Client: My target is a putative pre-16S rRNA nuclease from the Parcubacteria group, and I have a 69-residue minibinder for it.

Target sequence: MKKLLGIDYGTVKIGLAIADDQMKMAVPYKIIKEADLQQQLVLIKKIIDSEDINEIVVGLPKKLNNDATEQTAITERFIETLKSFDLPVYDADERLTSQAAQQQGIVEDDAVAAMYILQSYLDRHYV

Starting binder: MTREEKVELLEEILKIAKRELRESPKHGHAYKAFTKKLKEFMEENKNKNPDESHVLLLKRMLEAILELQ

Co-folded model of the target and the binder:
């Protein structure tokens, strides 16, 4: 059994989801409200250890507008810092998945967004 | 756990998820997706002895959704 952590990264709020590769089902897990990168990494490392995470999937926004372009670069830098955890880290296209979650008007939708990112990844790569 | 205990736990997990979907629409998409997958798992295992680790993972996943703010 391989456990996966899905991440919808933001500089202030980070949405998290968890899944496993046998049941191939993602659920929303947590929202981290932390602006300091090092503290973000500490909190994520605690979750990786406590939930026995083996693989990380990060949503990577594509070129939808200028904000998405800046967020792409920010997210790519975050992905590079995650590689220090010595776990596989993959990116996933979050374009329509993030928009669908936000259109539902859910205040805590960052964790739901992470769920959709992780579920889409599972559906494409874990047949 | 015995097979009967696992089935009872899965039925309780389903009852809670369906109640939350009906009575607490916050995170309704998560509960709907979870309930769908849970029903599929239970159907696939109705004539089998489901793996305890999967049953406990489903319990943990429900707990994670319930703890969201």
């Amino acid at each position: 059994m391989k456990k996966l952590l899905g991440i919808d990264y933001g500089t202030v709020k980070i949405g998290l989801a968890i899944a496993d590769d046998q049941m191939k089902m993602a659920v929303p897990y947590k929202i981290i409200k932390e602006a300091d990168l090092q503290q973000q990494l500490v909190l994520i490392k605690k979750i990786i250890d406590s939930e026995d995470i083996n693989e990380i999937v990060v949503g990577l926004p594509k070129k939808l507008n200028n904000d998405a372009t800046e967020q792409t670069a920010i997210t790519e830098r975050f992905i590079e810092t995650l590689k220090s955890f010595d776990l596989p880290v993959y990116d996933a296209d979050e374009r329509l998945t993030s928009q669908a979650a936000q259109q539902q008007g859910i205040v805590e939708d960052d964790a739901v967004a992470a769920m959709y990112i992780l579920q889409s990844y599972l559906d494409r790569h874990y047949v | 756990m015995t097979r009967e205990e696992k089935v009872e736990l899965l039925e309780e997990i389903l009852k809670i998820a369906k109640r939350e979907l009906r009575e607490s629409p916050k995170h309704g998409h998560a509960y709907k997706a979870f309930t769908k997958k849970l029903k599929e798992f239970m159907e696939e295992n109705k004539n089998k002895n489901p793996d305890e680790s999967h049953v406990l993972l489903l319990k943990r996943m429900l707990e994670a959704i319930l703890e969201l703010q």

What is the site like?

Consultant: It spans target strands carrying Val27, Pro28 and Tyr29, a loop with Met23 and Met25, and a loop and helix running from Ile106 to Gln119. The structures and binding effects are all computed rather than measured, and may be mistaken.

Client: The binder's loop residue Lys26 has no steady contact with the target. What does Lys26Tyr do?

Consultant: Predicted binding is reduced. The model cannot place this variant with confidence, so there are no contacts to explain why.

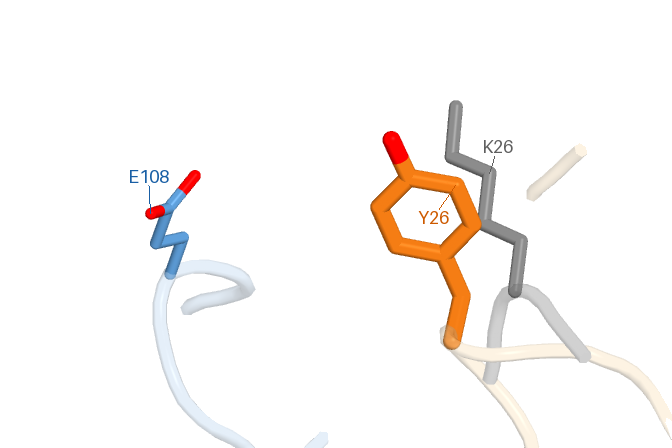
Lys26Tyr near target Glu108, with the old side chain gray, the new one orange and target residues blue. Each close-up shows one of several predicted models, with close polar atoms joined by dashes; the text follows the consensus of the predictions, so the two can differ.

Client: In helix 3, His54 hydrogen-bonds to target Gln22 and rests against Met23. What about His54Val?

Consultant: Predicted affinity rises sharply, making this the best design so far. Valine keeps the Met23 contact without the hydrogen bond, while binder Leu57 gains target Met1 and binder Ile65 loses Pro28. A compact nonpolar side chain probably suits this methionine-lined spot better than a polar ring.

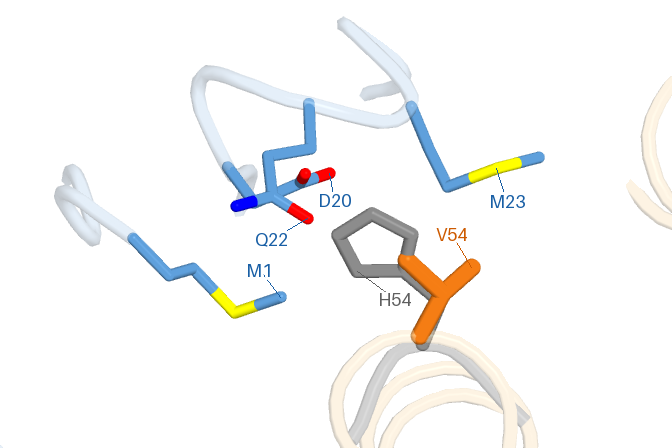
His54Val beside target Met1, Asp20, Gln22 and Met23.

Client: His29, in helix 2, touches target Ile106. How does His29Tyr fare?

Consultant: It is predicted to bind worse, so histidine stays. Tyrosine lies against target Pro28, Val112 and Met115 instead. Leaving Ile106 may cost more than those contacts repay.

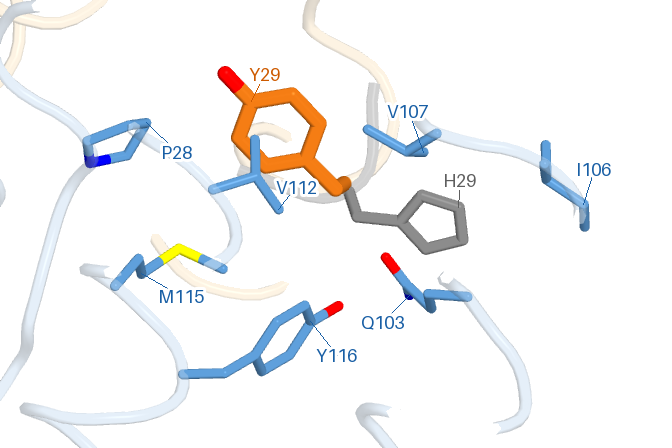
His29Tyr with target Pro28, Ile106, Val112 and Met115.

Client: Suppose I combine Phe34Met, Leu57Ala and Leu68Gln. Phe34 in helix 2 meets target Met25. In helix 3, Leu57 meets Met1 and Asp20, and Leu68 meets Pro28, Tyr29, Lys30 and Ala111.

Consultant: That variant is far less likely to bind, by the model, and no reliable arrangement emerges. Weakening several hydrophobic contacts together is a plausible cause, though no single substitution can be blamed.

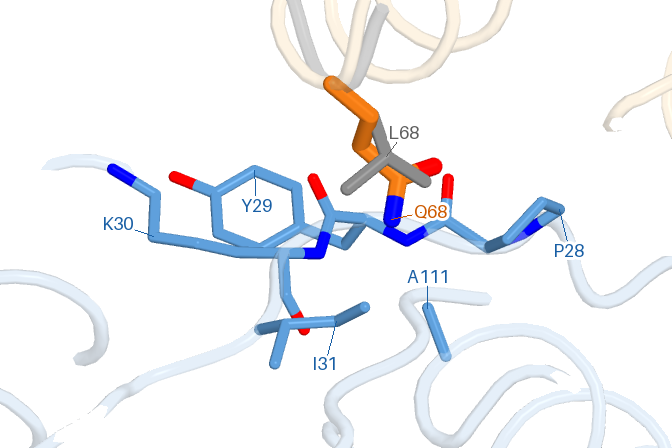
Leu68Gln, with the variant laid onto the earlier design's pose, near target Pro28, Tyr29, Lys30 and Ala111.

Client: The binder's loop residue His27 touches target Pro28 and hydrogen-bonds to Asp109. What happens with His27Tyr?

Consultant: Predicted binding is greatly improved, and Tyr27 joins Val54 in the best design so far. Tyrosine keeps both interactions and adds packing against target Asp109 and Val112. Binder Arg60 also settles against target Glu51, and Ile65 regains Pro28. The longer aromatic side chain seems to cover more surface while still offering the aspartate a hydrogen bond.

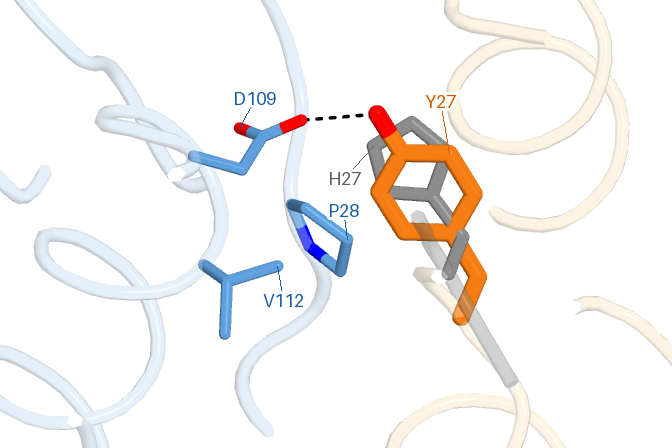
His27Tyr among target Pro28, Asp109 and Val112.

Client: Met61, in helix 3, lies across target Ile18, Ala19, Met25 and Val27. And Met61Trp?

Consultant: Predicted affinity falls steeply. Tryptophan loses Met25 while keeping the other contacts, and its broad, rigid double ring may fit poorly against the strands.

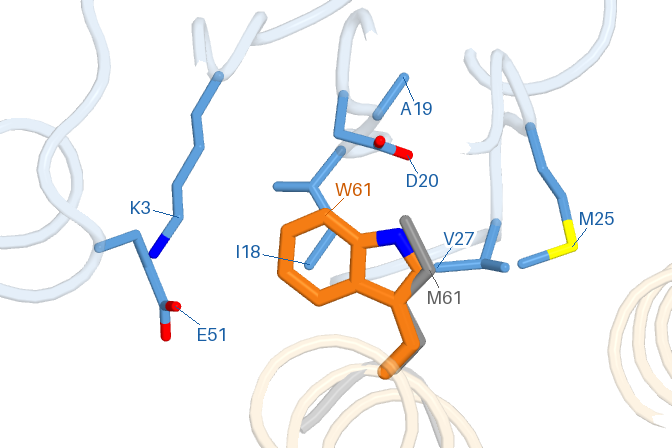
Met61Trp facing target Ile18, Ala19, Met25 and Val27.

Client: What about Leu68Phe, where leucine sits against target Pro28, Tyr29, Lys30 and Ala111?

Consultant: This is predicted to bind much worse. Phenylalanine retains those neighbours and adds Ile31, but binder Tyr27 and Ile65 both lose target Pro28, and Arg60 loses its packing with Glu51. The ring may nudge the binder out of position.

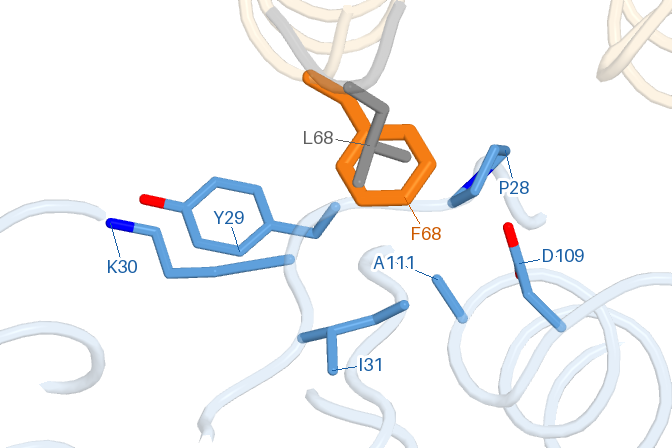
Leu68Phe beside target Pro28, Tyr29, Lys30, Ile31 and Ala111.

Client: In the best design so far, Lys26 touches target Val107. Does Lys26Gln matter?

Consultant: Predicted binding is essentially unchanged, and lysine stays. Glutamine touches Val107 too, suggesting that the positive charge adds little in this design.

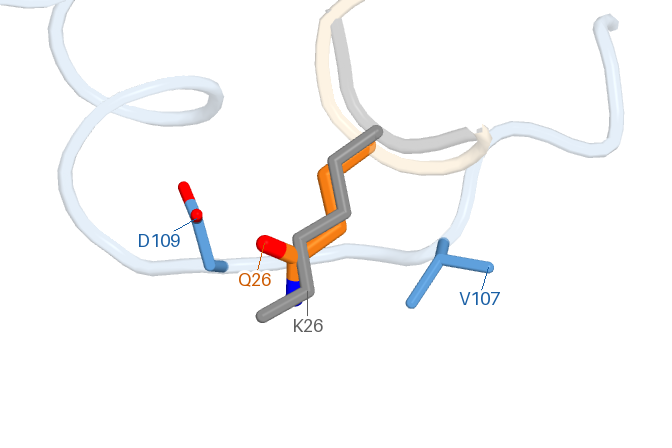
Lys26Gln near target Val107 and Asp109.

Client: Back at Met61, over target Ile18, Ala19, Met25 and Val27, what does Met61Phe do?

Consultant: Predicted affinity holds about level, so methionine remains. Phenylalanine preserves all those contacts, including the one with Met25 that tryptophan loses. There appears to be room for a single ring.

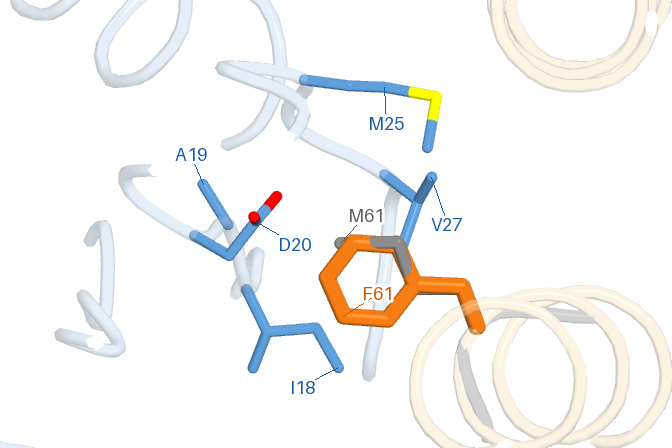
Met61Phe facing target Ile18, Ala19, Met25 and Val27.

Client: Leu57 contacts target Met1 and Asp20. How about Leu57Tyr?

Consultant: It is about as likely to bind, by the model, and is not kept. Tyrosine reaches target Lys3 as well, while binder Arg60 loses its packing with Glu51. The gain and loss may cancel.

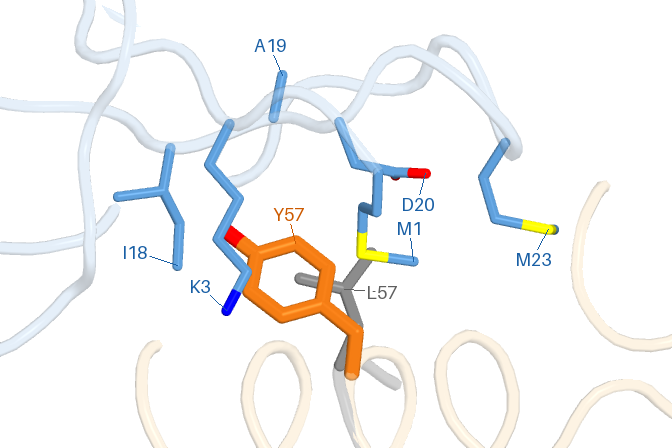
Leu57Tyr with target Met1, Lys3 and Asp20.

Client: Ile65, in helix 3, rests on target Val27 and Pro28. What comes of Ile65Trp?

Consultant: Predicted binding is reduced, although tryptophan touches the same residues. Elsewhere, binder Lys26 gains a salt bridge to target Asp109, Ala30 reaches Met115 and Leu68 reaches Ile31, but Tyr27 loses its packing against Asp109. The bulk may shift the interface, though the contacts do not clearly explain the result.

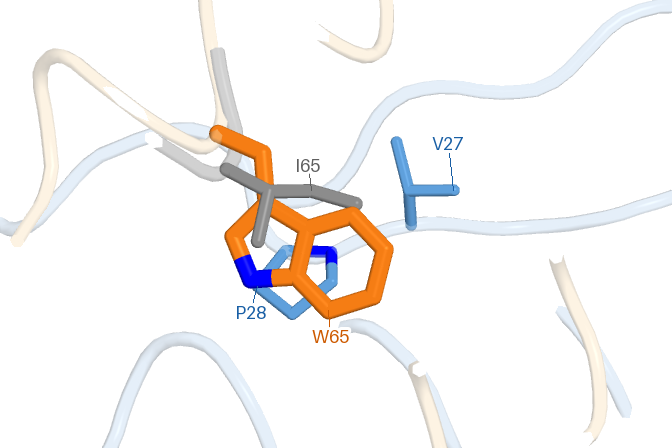
Ile65Trp over target Val27 and Pro28.

Client: Take Ala33Met, Leu58Phe and Ala64Leu together. Ala33 in helix 2 grazes target Met25, while in helix 3 Leu58 touches Met23 and Ala64 touches Tyr29.

Consultant: Predicted affinity falls a long way, and the binder's placement becomes uncertain. Each substitution adds bulk, so crowding is plausible, but their effects cannot be separated.

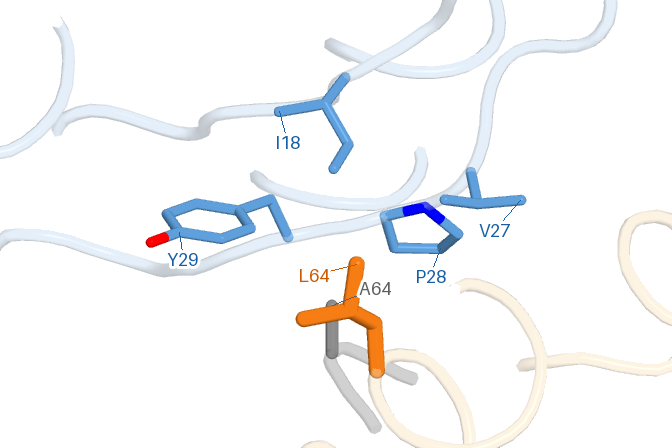
Ala64Leu near target Ile18, Val27, Pro28 and Tyr29.

Client: And Ala30Val, Ala33Arg and Leu57Ser together? Ala30 in helix 2 touches target Pro28, Ala33 skims Met25, and Leu57 meets Met1 and Asp20.

Consultant: Predicted binding is improved, and all three enter the best design so far. Val30 keeps target Pro28 and adds Met115, and Arg33 hydrogen-bonds to Gln119. Ser57 hydrogen-bonds to Asp20 and still touches Met1, which binder Ser53 now reaches too. Slightly fuller packing and new polar partners may both help, but no substitution can take the credit alone.

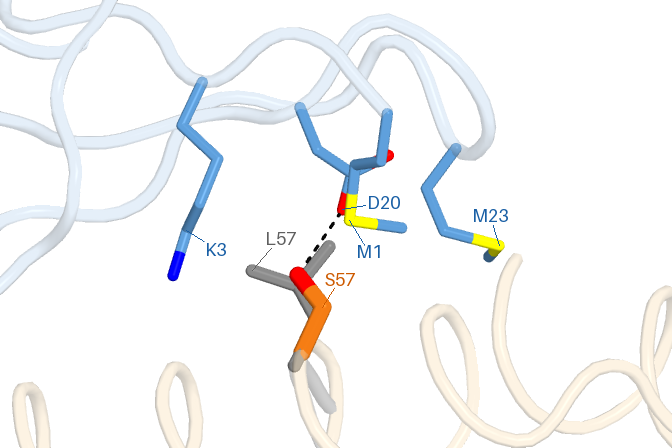
Leu57Ser beside target Met1, Lys3, Asp20 and Met23.

Client: With Ser53 in helix 3 now against target Met1, what does Ser53Glu do?

Consultant: It leaves predicted binding about the same, and serine stays. Glutamate also touches Met1, and its charge apparently finds no partner.

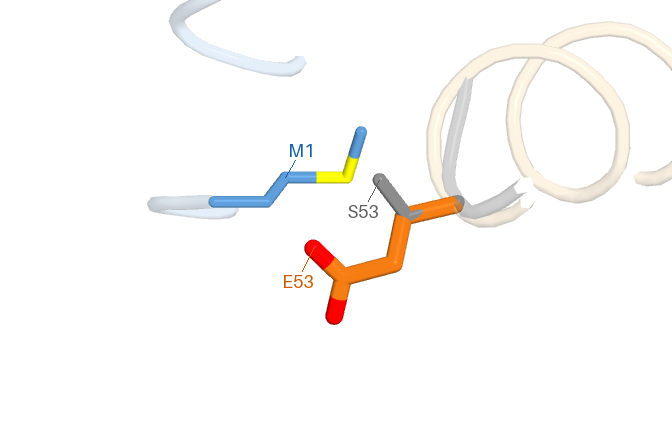
Ser53Glu next to target Met1.

Client: Ala64 sits against target Tyr29. What about Ala64Gly?

Consultant: Predicted affinity hardly moves, so alanine is retained. Glycine only brushes target Pro28 and Tyr29. Binder Met61 gains Ile18 and Leu68 gains Ile31, while Arg60 loses its packing with Glu51. Small adjustments may make up for the missing methyl group.

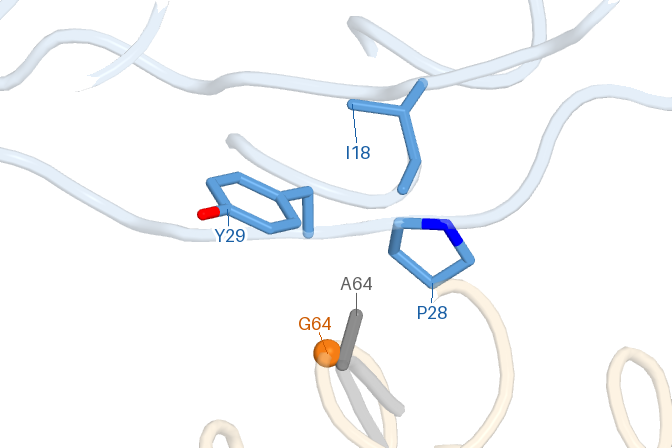
Ala64Gly near target Ile18, Pro28 and Tyr29.

Client: Consider Lys26Tyr, Leu38Asn and Leu68Lys. Lys26 now forms a salt bridge with target Asp109, Leu38 in helix 2 lightly touches Met23, and Leu68 meets Pro28, Tyr29, Lys30 and Ala111.

Consultant: The variant is predicted to bind worse. Neither Tyr26 nor Asn38 holds a steady contact. Lys68 gains target Ile31 and a salt bridge to Asp109 but gives up Pro28, and binder Tyr27 loses its packing against Asp109. Lys26Tyr is also unfavorable alone, so it may contribute, but its share here is unknown.

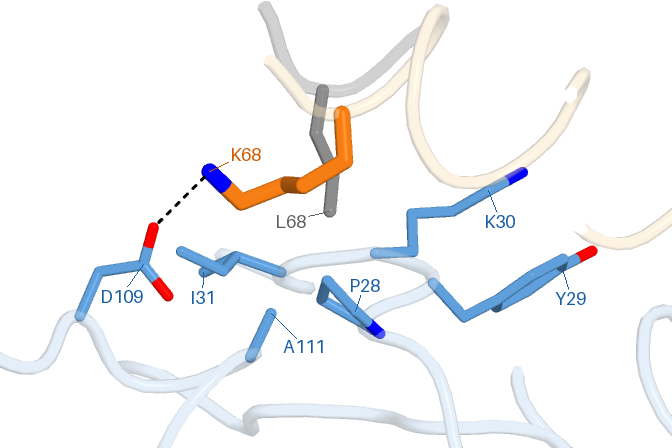
Leu68Lys among target Pro28, Tyr29, Lys30, Ile31, Asp109 and Ala111.

Client: Lys39, in helix 2, makes no lasting contact with the target. How does Lys39Glu fare?

Consultant: Predicted binding is effectively unchanged, and lysine stays. Glutamate has no steady partner either, which probably explains why the charge reversal is tolerated. Elsewhere, binder Lys26 gains packing against target Asp109, while Tyr27 loses Pro28 and Leu68 loses Ala111.

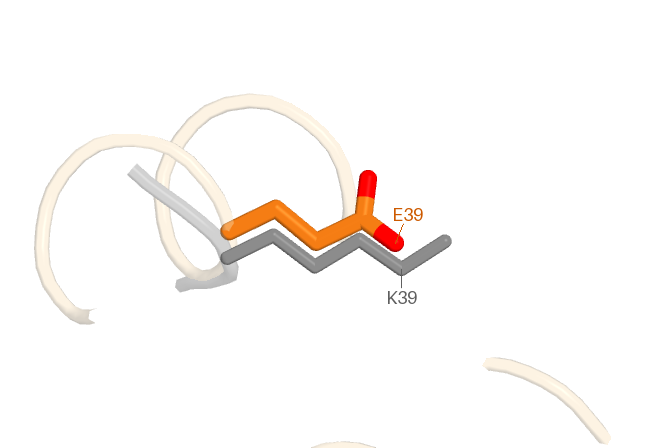
Lys39Glu, with no target residue close enough to be drawn.

Client: Which design comes out best overall?

Consultant: The one carrying His27Tyr, Ala30Val, Ala33Arg, His54Val and Leu57Ser. It is predicted to bind far better than the start, and its interface is modelled with confidence.

Its sequence: MTREEKVELLEEILKIAKRELRESPKYGHVYKRFTKKLKEFMEENKNKNPDESVVLSLKRMLEAILELQ

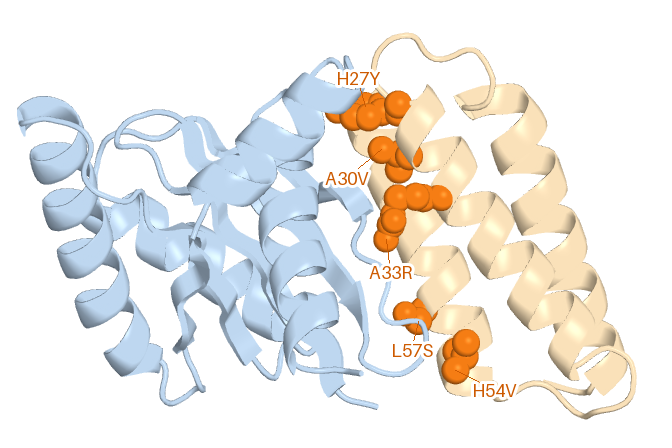
The whole final complex, with the target pale blue, the binder pale orange and side chains that differ from the start as orange spheres.

Client: So what does this target want from a binder?

Consultant: The predictions most clearly favor a compact nonpolar residue at binder position 54, where valine meets target Met1 and Met23, and tyrosine at 27, covering Pro28 and Val112 while hydrogen-bonding to Asp109. As a group, they also favor valine at 30, arginine at 33 and serine at 57, which reach target Met115, Gln119 and Asp20 respectively.

Along helix 3, they favor moderately sized hydrophobic side chains over the target's strands: methionine or phenylalanine at 61, isoleucine at 65 and leucine at 68, with alanine or glycine at 64. Binder Phe34, Phe41 and Leu58 cover the target's methionine loop, and Arg60 pairs with Glu51, though none is varied alone. Positions 39 and 53 tolerate glutamate.

The predictions argue against tryptophan at 61 or 65, phenylalanine at 68, and tyrosine at 26 or 29. They also disfavor stripping several hydrophobic contacts at once, or enlarging 33, 58 and 64 together.